# Fitting a nanobody to a DUF6881 protein

Our target is a DUF6881 domain-containing protein from Undibacterium: MKSKFVDQKLVRNMRYFQVDWLQENDEYPITIFAEIDDEGWEIRKIEVFRDRHKGFAENFEDEGETMLGEKPWPEIEVIVSDDQFKARELSSAEFESEWLKRFENS

Our starting binder is a nanobody of 124 residues: QVQLVESGGGSVQAGGSLRLSCAASGSISEFYVMAWFRQAPGKGREGVAVIGRRGRYADAVKGRFTISQDNAKNTLYLQMNSLKPEDTAMYYCAAVNFLGSGRPFRGTGAYDYWGQGTQVTVSS

Structure prediction before any mutation:
């Protein structure tokens, strides 16, 4: 019997964001799609680079081109106060659509 | 807005240890993640370690160097054990925004703040 306490996603309020990062270093992404928990930690992330390739991560132990951050996100209001970032909140459906496409262009 | 000052460098024999410190003046906000870089003579600046939930390390220093932070003193540390002549370099403290912490060693462009450096020299 599966306990109703096994799936922590049912307890946590996830939020989803698109952040566009206005910078000129090709080694860093230009757009990030992120699933963020209620403590600010990245749970899943897609990075889109200027040449259109994508990196993604879904486990903290992932050690690829794209890895989950080592520190929680600040509040979104702090992020957008810096003019190098533009952000919008996404619905879960919008994020899942991008997540399903994470293998495109890789 | 943030000033970073390194200390603790010096000369040591191979196999020895040093502990570097980086004092931050002003507030290190949750927006920034701190890191150590180094630059050997005639070479580009390379990443060494990034502070975080587990920390991330360059392959050349894994198992020998440990990054840590004292939030009460607003100070970042690098404990360097089993030092080798190849570790000889100028060591820099730096700060990167939260988006860069998942890509700690891909370059210096996302790092907004840098210290002036502290020299580490390891003799054979």
């Amino acid at each position: 019997m599966k306990s109703k306490f096994v799936d922590q996603k049912l307890v946590r309020n996830m939020r989803y964001f698109q952040v566009d990062w206005l910078q000129e270093n090709d080694e860093y992404p230009i757009t990030i799609f992120a699933e963020i928990d209620d403590e600010g930690w990245e749970i899943r992330k897609i990075e889109v680079f200027r040449d259109r390739h994508k990196g993604f991560a879904e486990n903290f132990e992932d050690e690829g081109e794209t890895m989950l951050g080592e520190k929680p996100w600040p509040e979104i209001e702090v992020i957008v106060s810096d003019d190098q970032f533009k952000a919008r909140e996404l619905s879960s459906a919008e994020f899942e659509s991008e997540w399903l496409k994470r293998f495109e262009n890789s | 807005q943030v000033q970073l000052v390194e200390s603790g460098g010096g000369s040591v024999q191979a196999g020895g240890s040093l502990r570097l410190s980086c004092a931050a003046s002003g507030s290190i906000s949750e927006f920034y993640v701190m890191a150590w870089f180094r630059q050997a003579p005639g070479k580009g600046r390379e990443g060494v370690a990034v502070i975080g939930r587990r920390g991330r390390y360059a392959d050349a220093v894994k198992g020998r160097f440990t990054i840590s932070q004292d939030n009460a003193k607003n100070t970042l540390y690098l404990q360097m054990n089993s030092l080798k002549p190849e570790d000889t370099a100028m060591y820099y403290c730096a700060a990167v925004n939260f988006l860069g912490s998942g890509r700690p060693f891909r370059g210096t462009g996302a790092y907004d703040y840098w210290g002036q450096g502290t020299q580490v020299t390891v003799s054979s």

Numbering runs sequentially along each chain, with no antibody scheme. Every structure and outcome we discuss is computed, and none is measured.

Let's look at the site. The binder's CDR1 loop lies against target K71, P74 and F85. CDR2 gathers around target E70, beside W41 and F60. CDR3 reaches both a hydrophobic surface, including target W21, I32 and W73, and the target's acidic E47 and E65. We build each variant on the best design so far, the current lead, beginning with our starting nanobody.

## 1. R53M

In CDR2, R53 rests on target W41 and F60 and hydrogen-bonds to E70 through its backbone. The prediction places R53M level with the current lead, so we keep arginine. Methionine preserves those contacts, which suggests the positive charge is dispensable here.

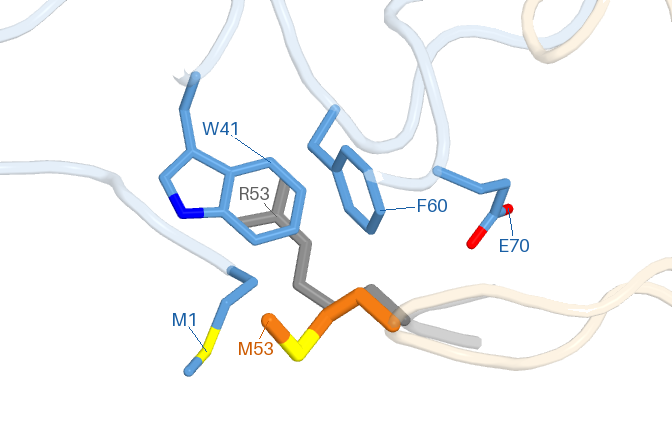
R53M near target W41, F60 and E70, with the old side chain gray, the new one orange and target residues blue. Each close-up shows one of several predicted models, with close polar atoms joined by dashes; the discussion ignores those that don't recur across predictions.

## 2. G52L

Next door, G52 only grazes target E70. Once G52L is in the sequence, predicted affinity is about the same, and glycine stays. Leucine packs against E70, but binder R53 loses its backbone-to-backbone bond there and its contact with target W41. Gains and losses may cancel.

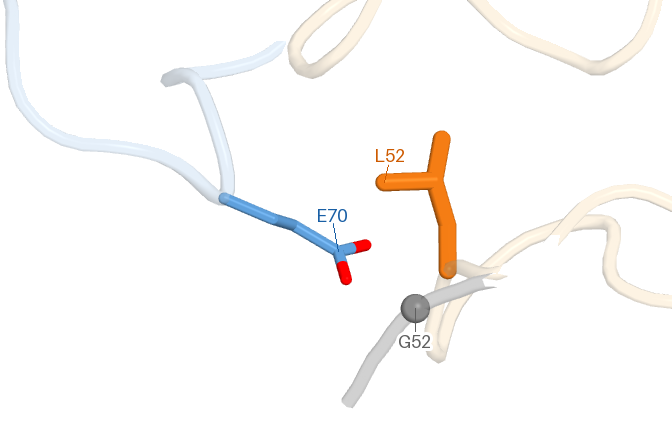
G52L beside target E70, with the old binder laid onto the new pose.

## 3. G55A

Also in CDR2, G55 makes a backbone hydrogen bond to target E70. With G55A, modelled affinity is neither gained nor lost, so the lead stands. The bond disappears while binder F98 picks up target F85, perhaps compensating.

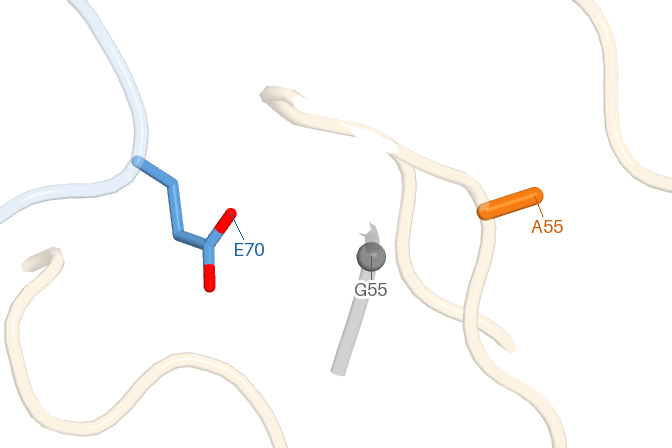
G55A beside target E70.

## 4. S101R

Over in CDR3, S101 hydrogen-bonds to the backbone of target E70. S101R is predicted to disfavor complex formation, and we set it aside. No reliable binding arrangement emerges, so we can only suspect that arginine is too long for this spot.

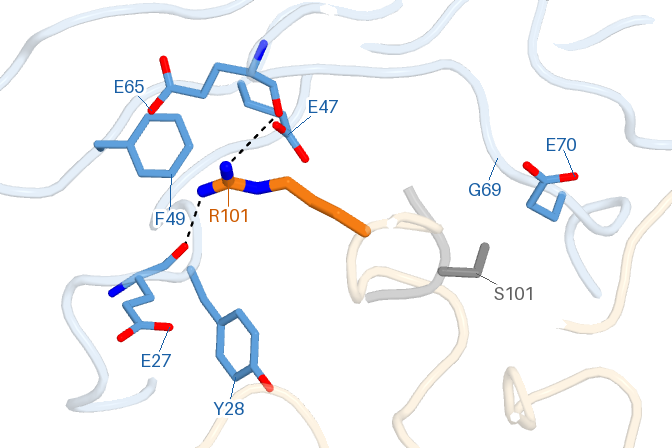
S101R with target residues including E47, E65 and E70.

## 5. G107S

Further along CDR3, G107 has no lasting contact with the target. With G107S, we expect the complex to form more readily, and this becomes the current lead. Serine lies against target E27 and makes a backbone hydrogen bond to Y28, while binder S101 gains packing on target E70. The loop plausibly acquires another anchor.

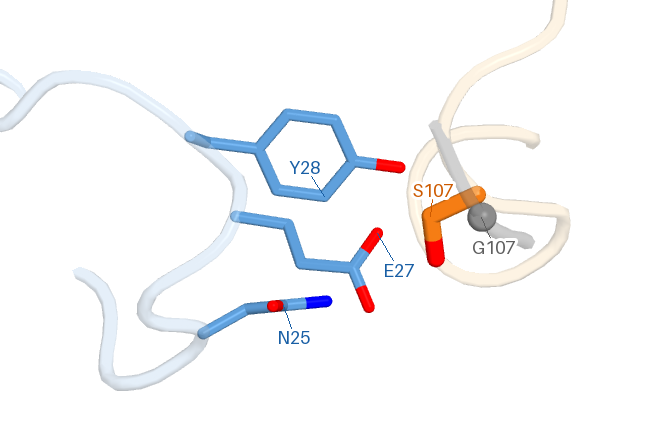
G107S near target N25, E27 and Y28.

## 6. G55A

We return to G55 and its bond to target E70, now with S107 present. Versus the current lead, G55A is the weaker predicted binder, so glycine remains. This time binder R54 also loses its backbone bond to E70. A methyl group may disturb this turn, at a cost that depends on the rest of the interface.

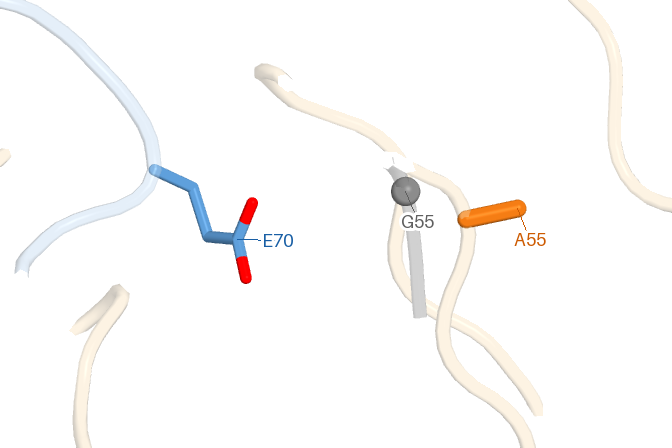
G55A and target E70.

## 7. S101R

S101 now packs against target E70 as well as bonding to its backbone. The calculation puts S101R far below the current lead, and we drop it. Again the binder has no convincing placement. An acidic neighborhood apparently isn't enough to accommodate arginine here.

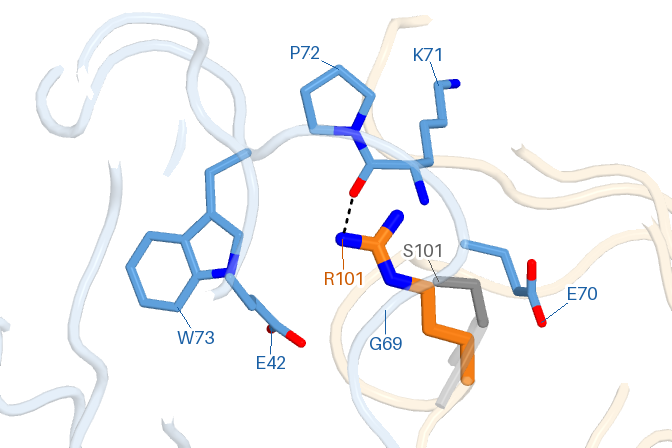
S101R with target residues including E42, E70, K71 and W73.

## 8. R56E/G102D/S107N

In CDR2, R56 touches target M67. In CDR3, G102 skims target K45 and E65 through G69, and S107 holds target E27 and Y28. Once these substitutions are in, computed affinity is lower, and we keep none.

N107 retains the bond to target Y28, and D102 bonds to the backbone of target M67. But E56 sits near target E70, and D102 near target E47. Repulsion between acids is a likely cost, though we can't separate the substitutions.

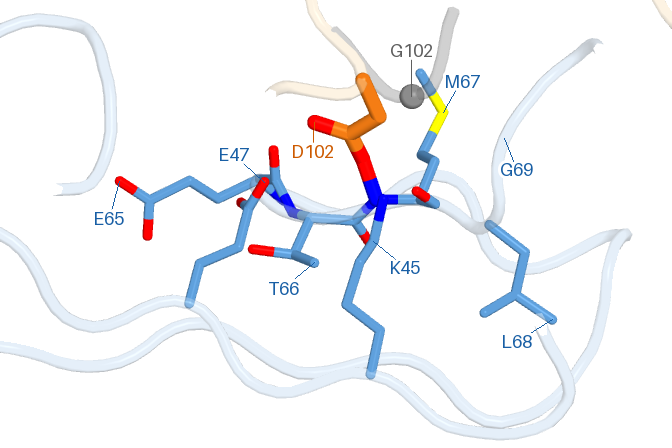
G102D among target K45, E47 and E65 through G69.

## 9. F98W/S101N/R103S

These all sit in CDR3. F98 nestles against target W73, P74, I79 and F85, and S101 engages target E70. R103 forms a salt bridge with target E47 and contacts F49 and E65. As a result of this combination, much predicted affinity is lost, and the lead stands. Without a trustworthy structure, crowding by tryptophan and loss of the salt bridge remain guesses.

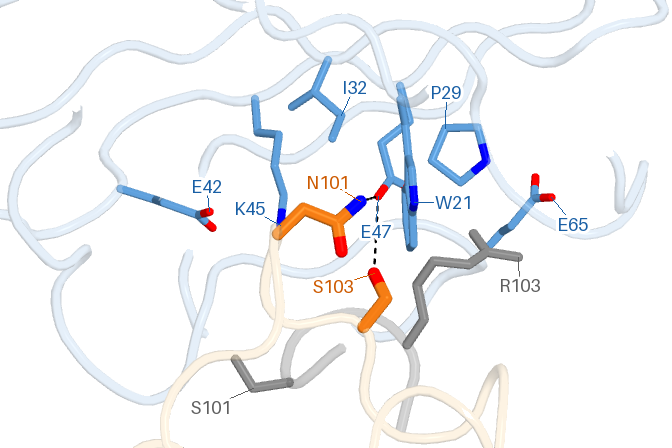
R103S and S101N with target residues including W21, K45, E47 and E65.

## 10. R53A

Back to R53, lying on target W41 and F60 with its backbone bonded to E70. In the model, R53A disfavors complex formation, so arginine stays. The same contacts persist, leaving the drop unexplained. Since methionine is tolerated, a long side chain may simply cover those rings better.

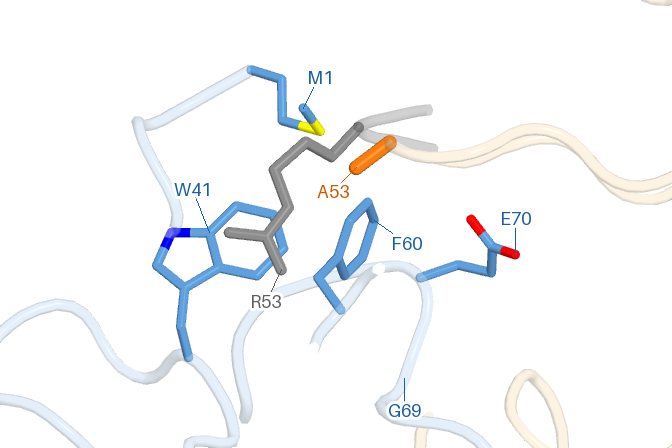
R53A near target W41, F60, G69 and E70.

## 11. G52T

G52, you'll recall, hardly reaches target E70. If the binder takes G52T, the complex is expected to form far less readily, and we discard it. Threonine packs on E70, while binder R53 loses its backbone-to-backbone bond and S101 its packing there. The tolerated leucine also breaks that bond, so the trouble may be threonine's branching close to the backbone.

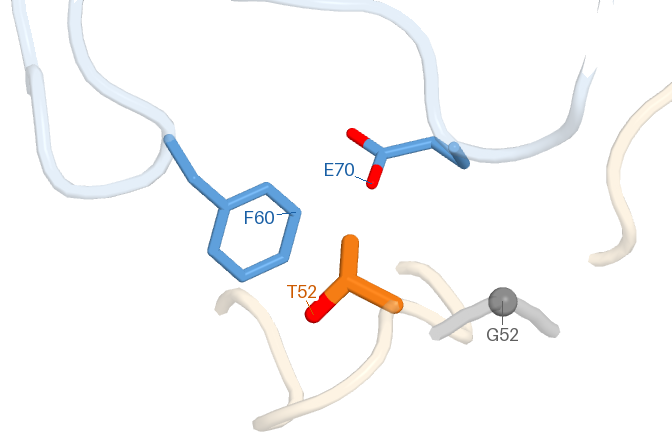
G52T beside target F60 and E70.

## 12. Y32F/N97S/G109E

In CDR1, the backbone of Y32 bonds to target K71. In CDR3, N97 touches target W21, and G109 brushes target N25 and Y28. Against the current lead, this variant is predicted to bind far more weakly, and we leave it behind.

E109 gains a backbone bond to target N25, but F32 scarcely reaches K71 and S97 lets go of W21. Binder F31 also loses target F85. These scattered losses probably outweigh the gain.

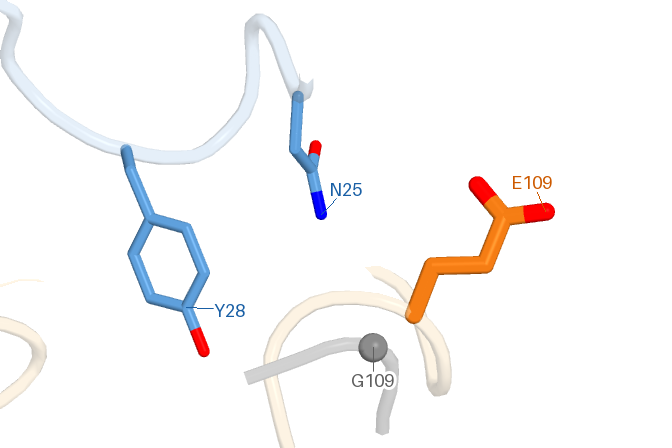
G109E near target N25 and Y28.

## 13. V33Y/R53V/S107Y

Here every loop changes. V33 contacts target K71, R53 covers target W41 and F60, and S107 meets target E27 and Y28. Modelling places the variant far below the current lead, which we retain. The binder's position is uncertain. Bulky tyrosines or the shorter valine could be responsible.

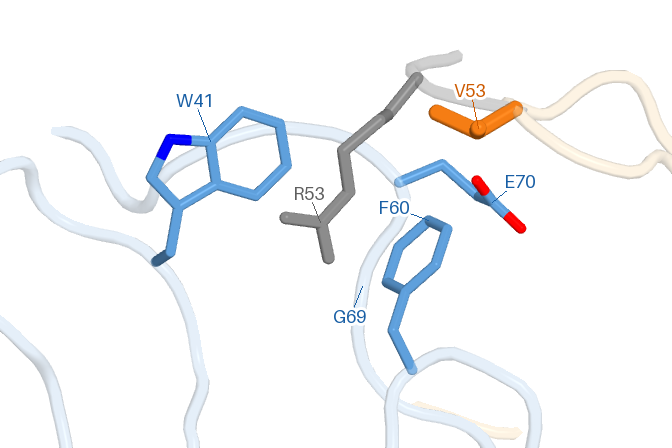
R53V with target W41, F60, G69 and E70.

## 14. G100P

G100, in CDR3, makes no persistent target contact. Once G100P is in the sequence, predicted affinity is far higher, and we have a new lead.

Proline settles onto target W21, I32 and F85. The pose shifts, and CDR1 rearranges around target K71, with binder F31 leaving target V78 and F85. The ring likely supplies hydrophobic surface that glycine lacks, and it may also stiffen the loop in a useful shape.

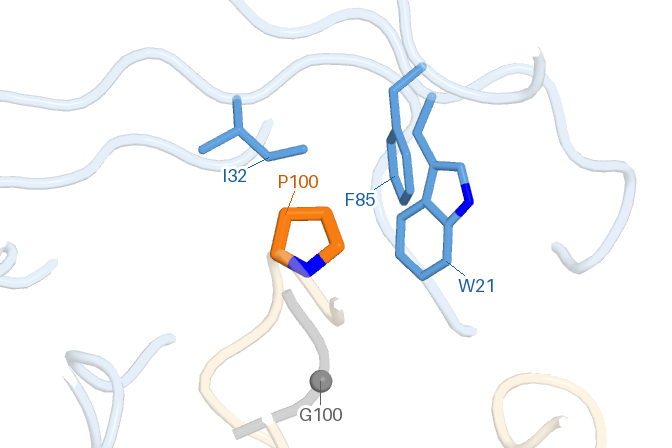
G100P against target W21, I32 and F85, with the old binder laid onto the new pose.

## 15. F31S/R103Q/G109E

F31 now bonds through its backbone to target K71. R103 touches target E65 and M67 and bonds to the backbone of G64, while binder G109 has no stable partner. With these substitutions, modelled affinity is gained, and we carry all three forward.

S31 rests on target P74, Q103 stays against target E65, and E109 grazes target N25 and Y28. Binder Y32 and V33 re-form their starting contacts with target K71. A smaller residue at 31 may suit the shifted pose, but no substitution can take sole credit.

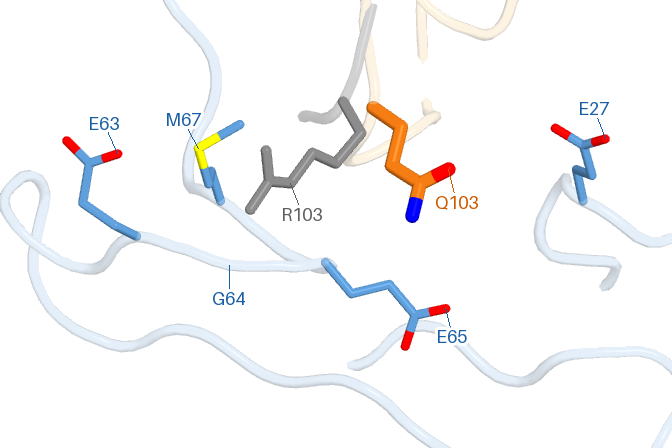
R103Q near target E27, E63, G64, E65 and M67.

## 16. R54Q

In CDR2, R54 forms salt bridges with target E61 and E63 and also engages F60 and E70. R54Q is predicted to leave complex formation essentially unaffected, so the lead stands. Glutamine loses the bridges but keeps the F60 packing and the backbone bond to E70. New backbone bonds, from P100 to target K45 and from Q103 to target Y28, may compensate.

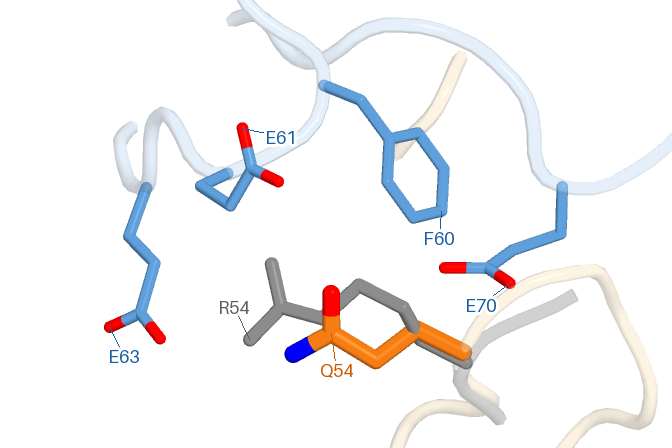
R54Q beside target F60, E61, E63 and E70.

## 17. S31H/G55S/F98L

S31 touches target P74, G55 bonds to target E70, and F98 lies among target W73, P74, I79 and F85. With these substitutions, we expect the complex to form far less readily, and we keep the current lead. No dependable pose is found. Losing the aromatic ring or disturbing the glycine turn could contribute.

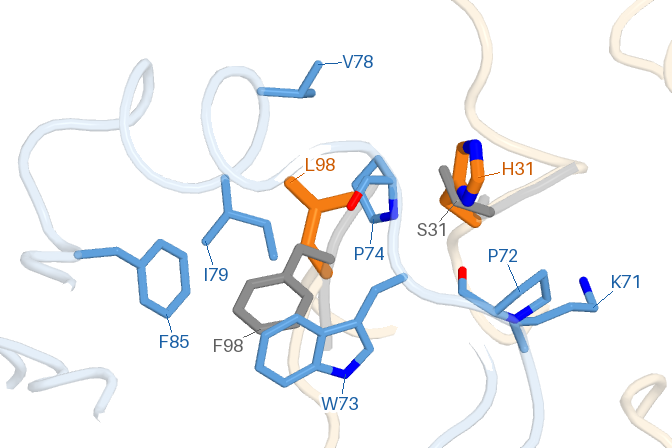
F98L and S31H with target residues including W73, P74, I79 and F85.

## What this target wants

Our best design carries F31S/G100P/R103Q/G107S/G109E, with a confidently modelled interface and far better predicted binding than the start: QVQLVESGGGSVQAGGSLRLSCAASGSISESYVMAWFRQAPGKGREGVAVIGRRGRYADAVKGRFTISQDNAKNTLYLQMNSLKPEDTAMYYCAAVNFLPSGQPFRSTEAYDYWGQGTQVTVSS

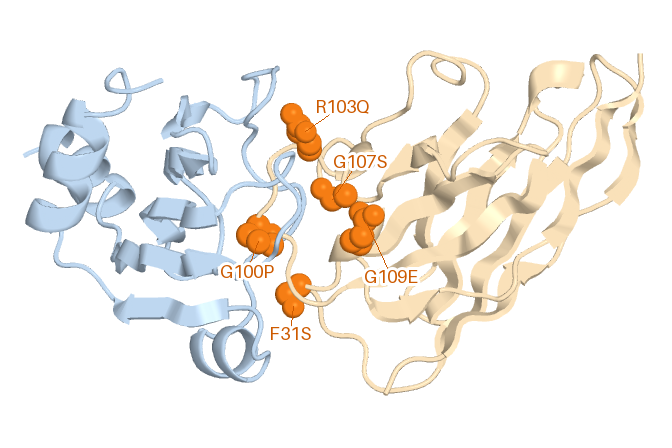
The final complex, with the target pale blue, the binder pale orange and side chains that differ from the start as orange spheres.

So what do the predictions favor? In CDR3, they favor hydrophobic rings: F98 against target W73, P74, I79 and F85, and P100 against target W21, I32 and F85. They also favor a small serine at 107, beside target Y28. G100P and G107S are the gains we see in isolation, while S31, Q103 and E109 are supported only as a group.

In CDR1, the favored design keeps binder Y32 and V33 on target K71. In CDR2, it keeps backbone bonds to target E70, with glycine the safest choice at 52 and 55 and a long side chain at 53 over target W41 and F60. Positive charge looks optional at binder 53 and 54.

Finally, the predictions warn against arginine at binder position 101, threonine at 52 and alanine at 53, and more tentatively against acids at 56 and 102, which face the target's own glutamates.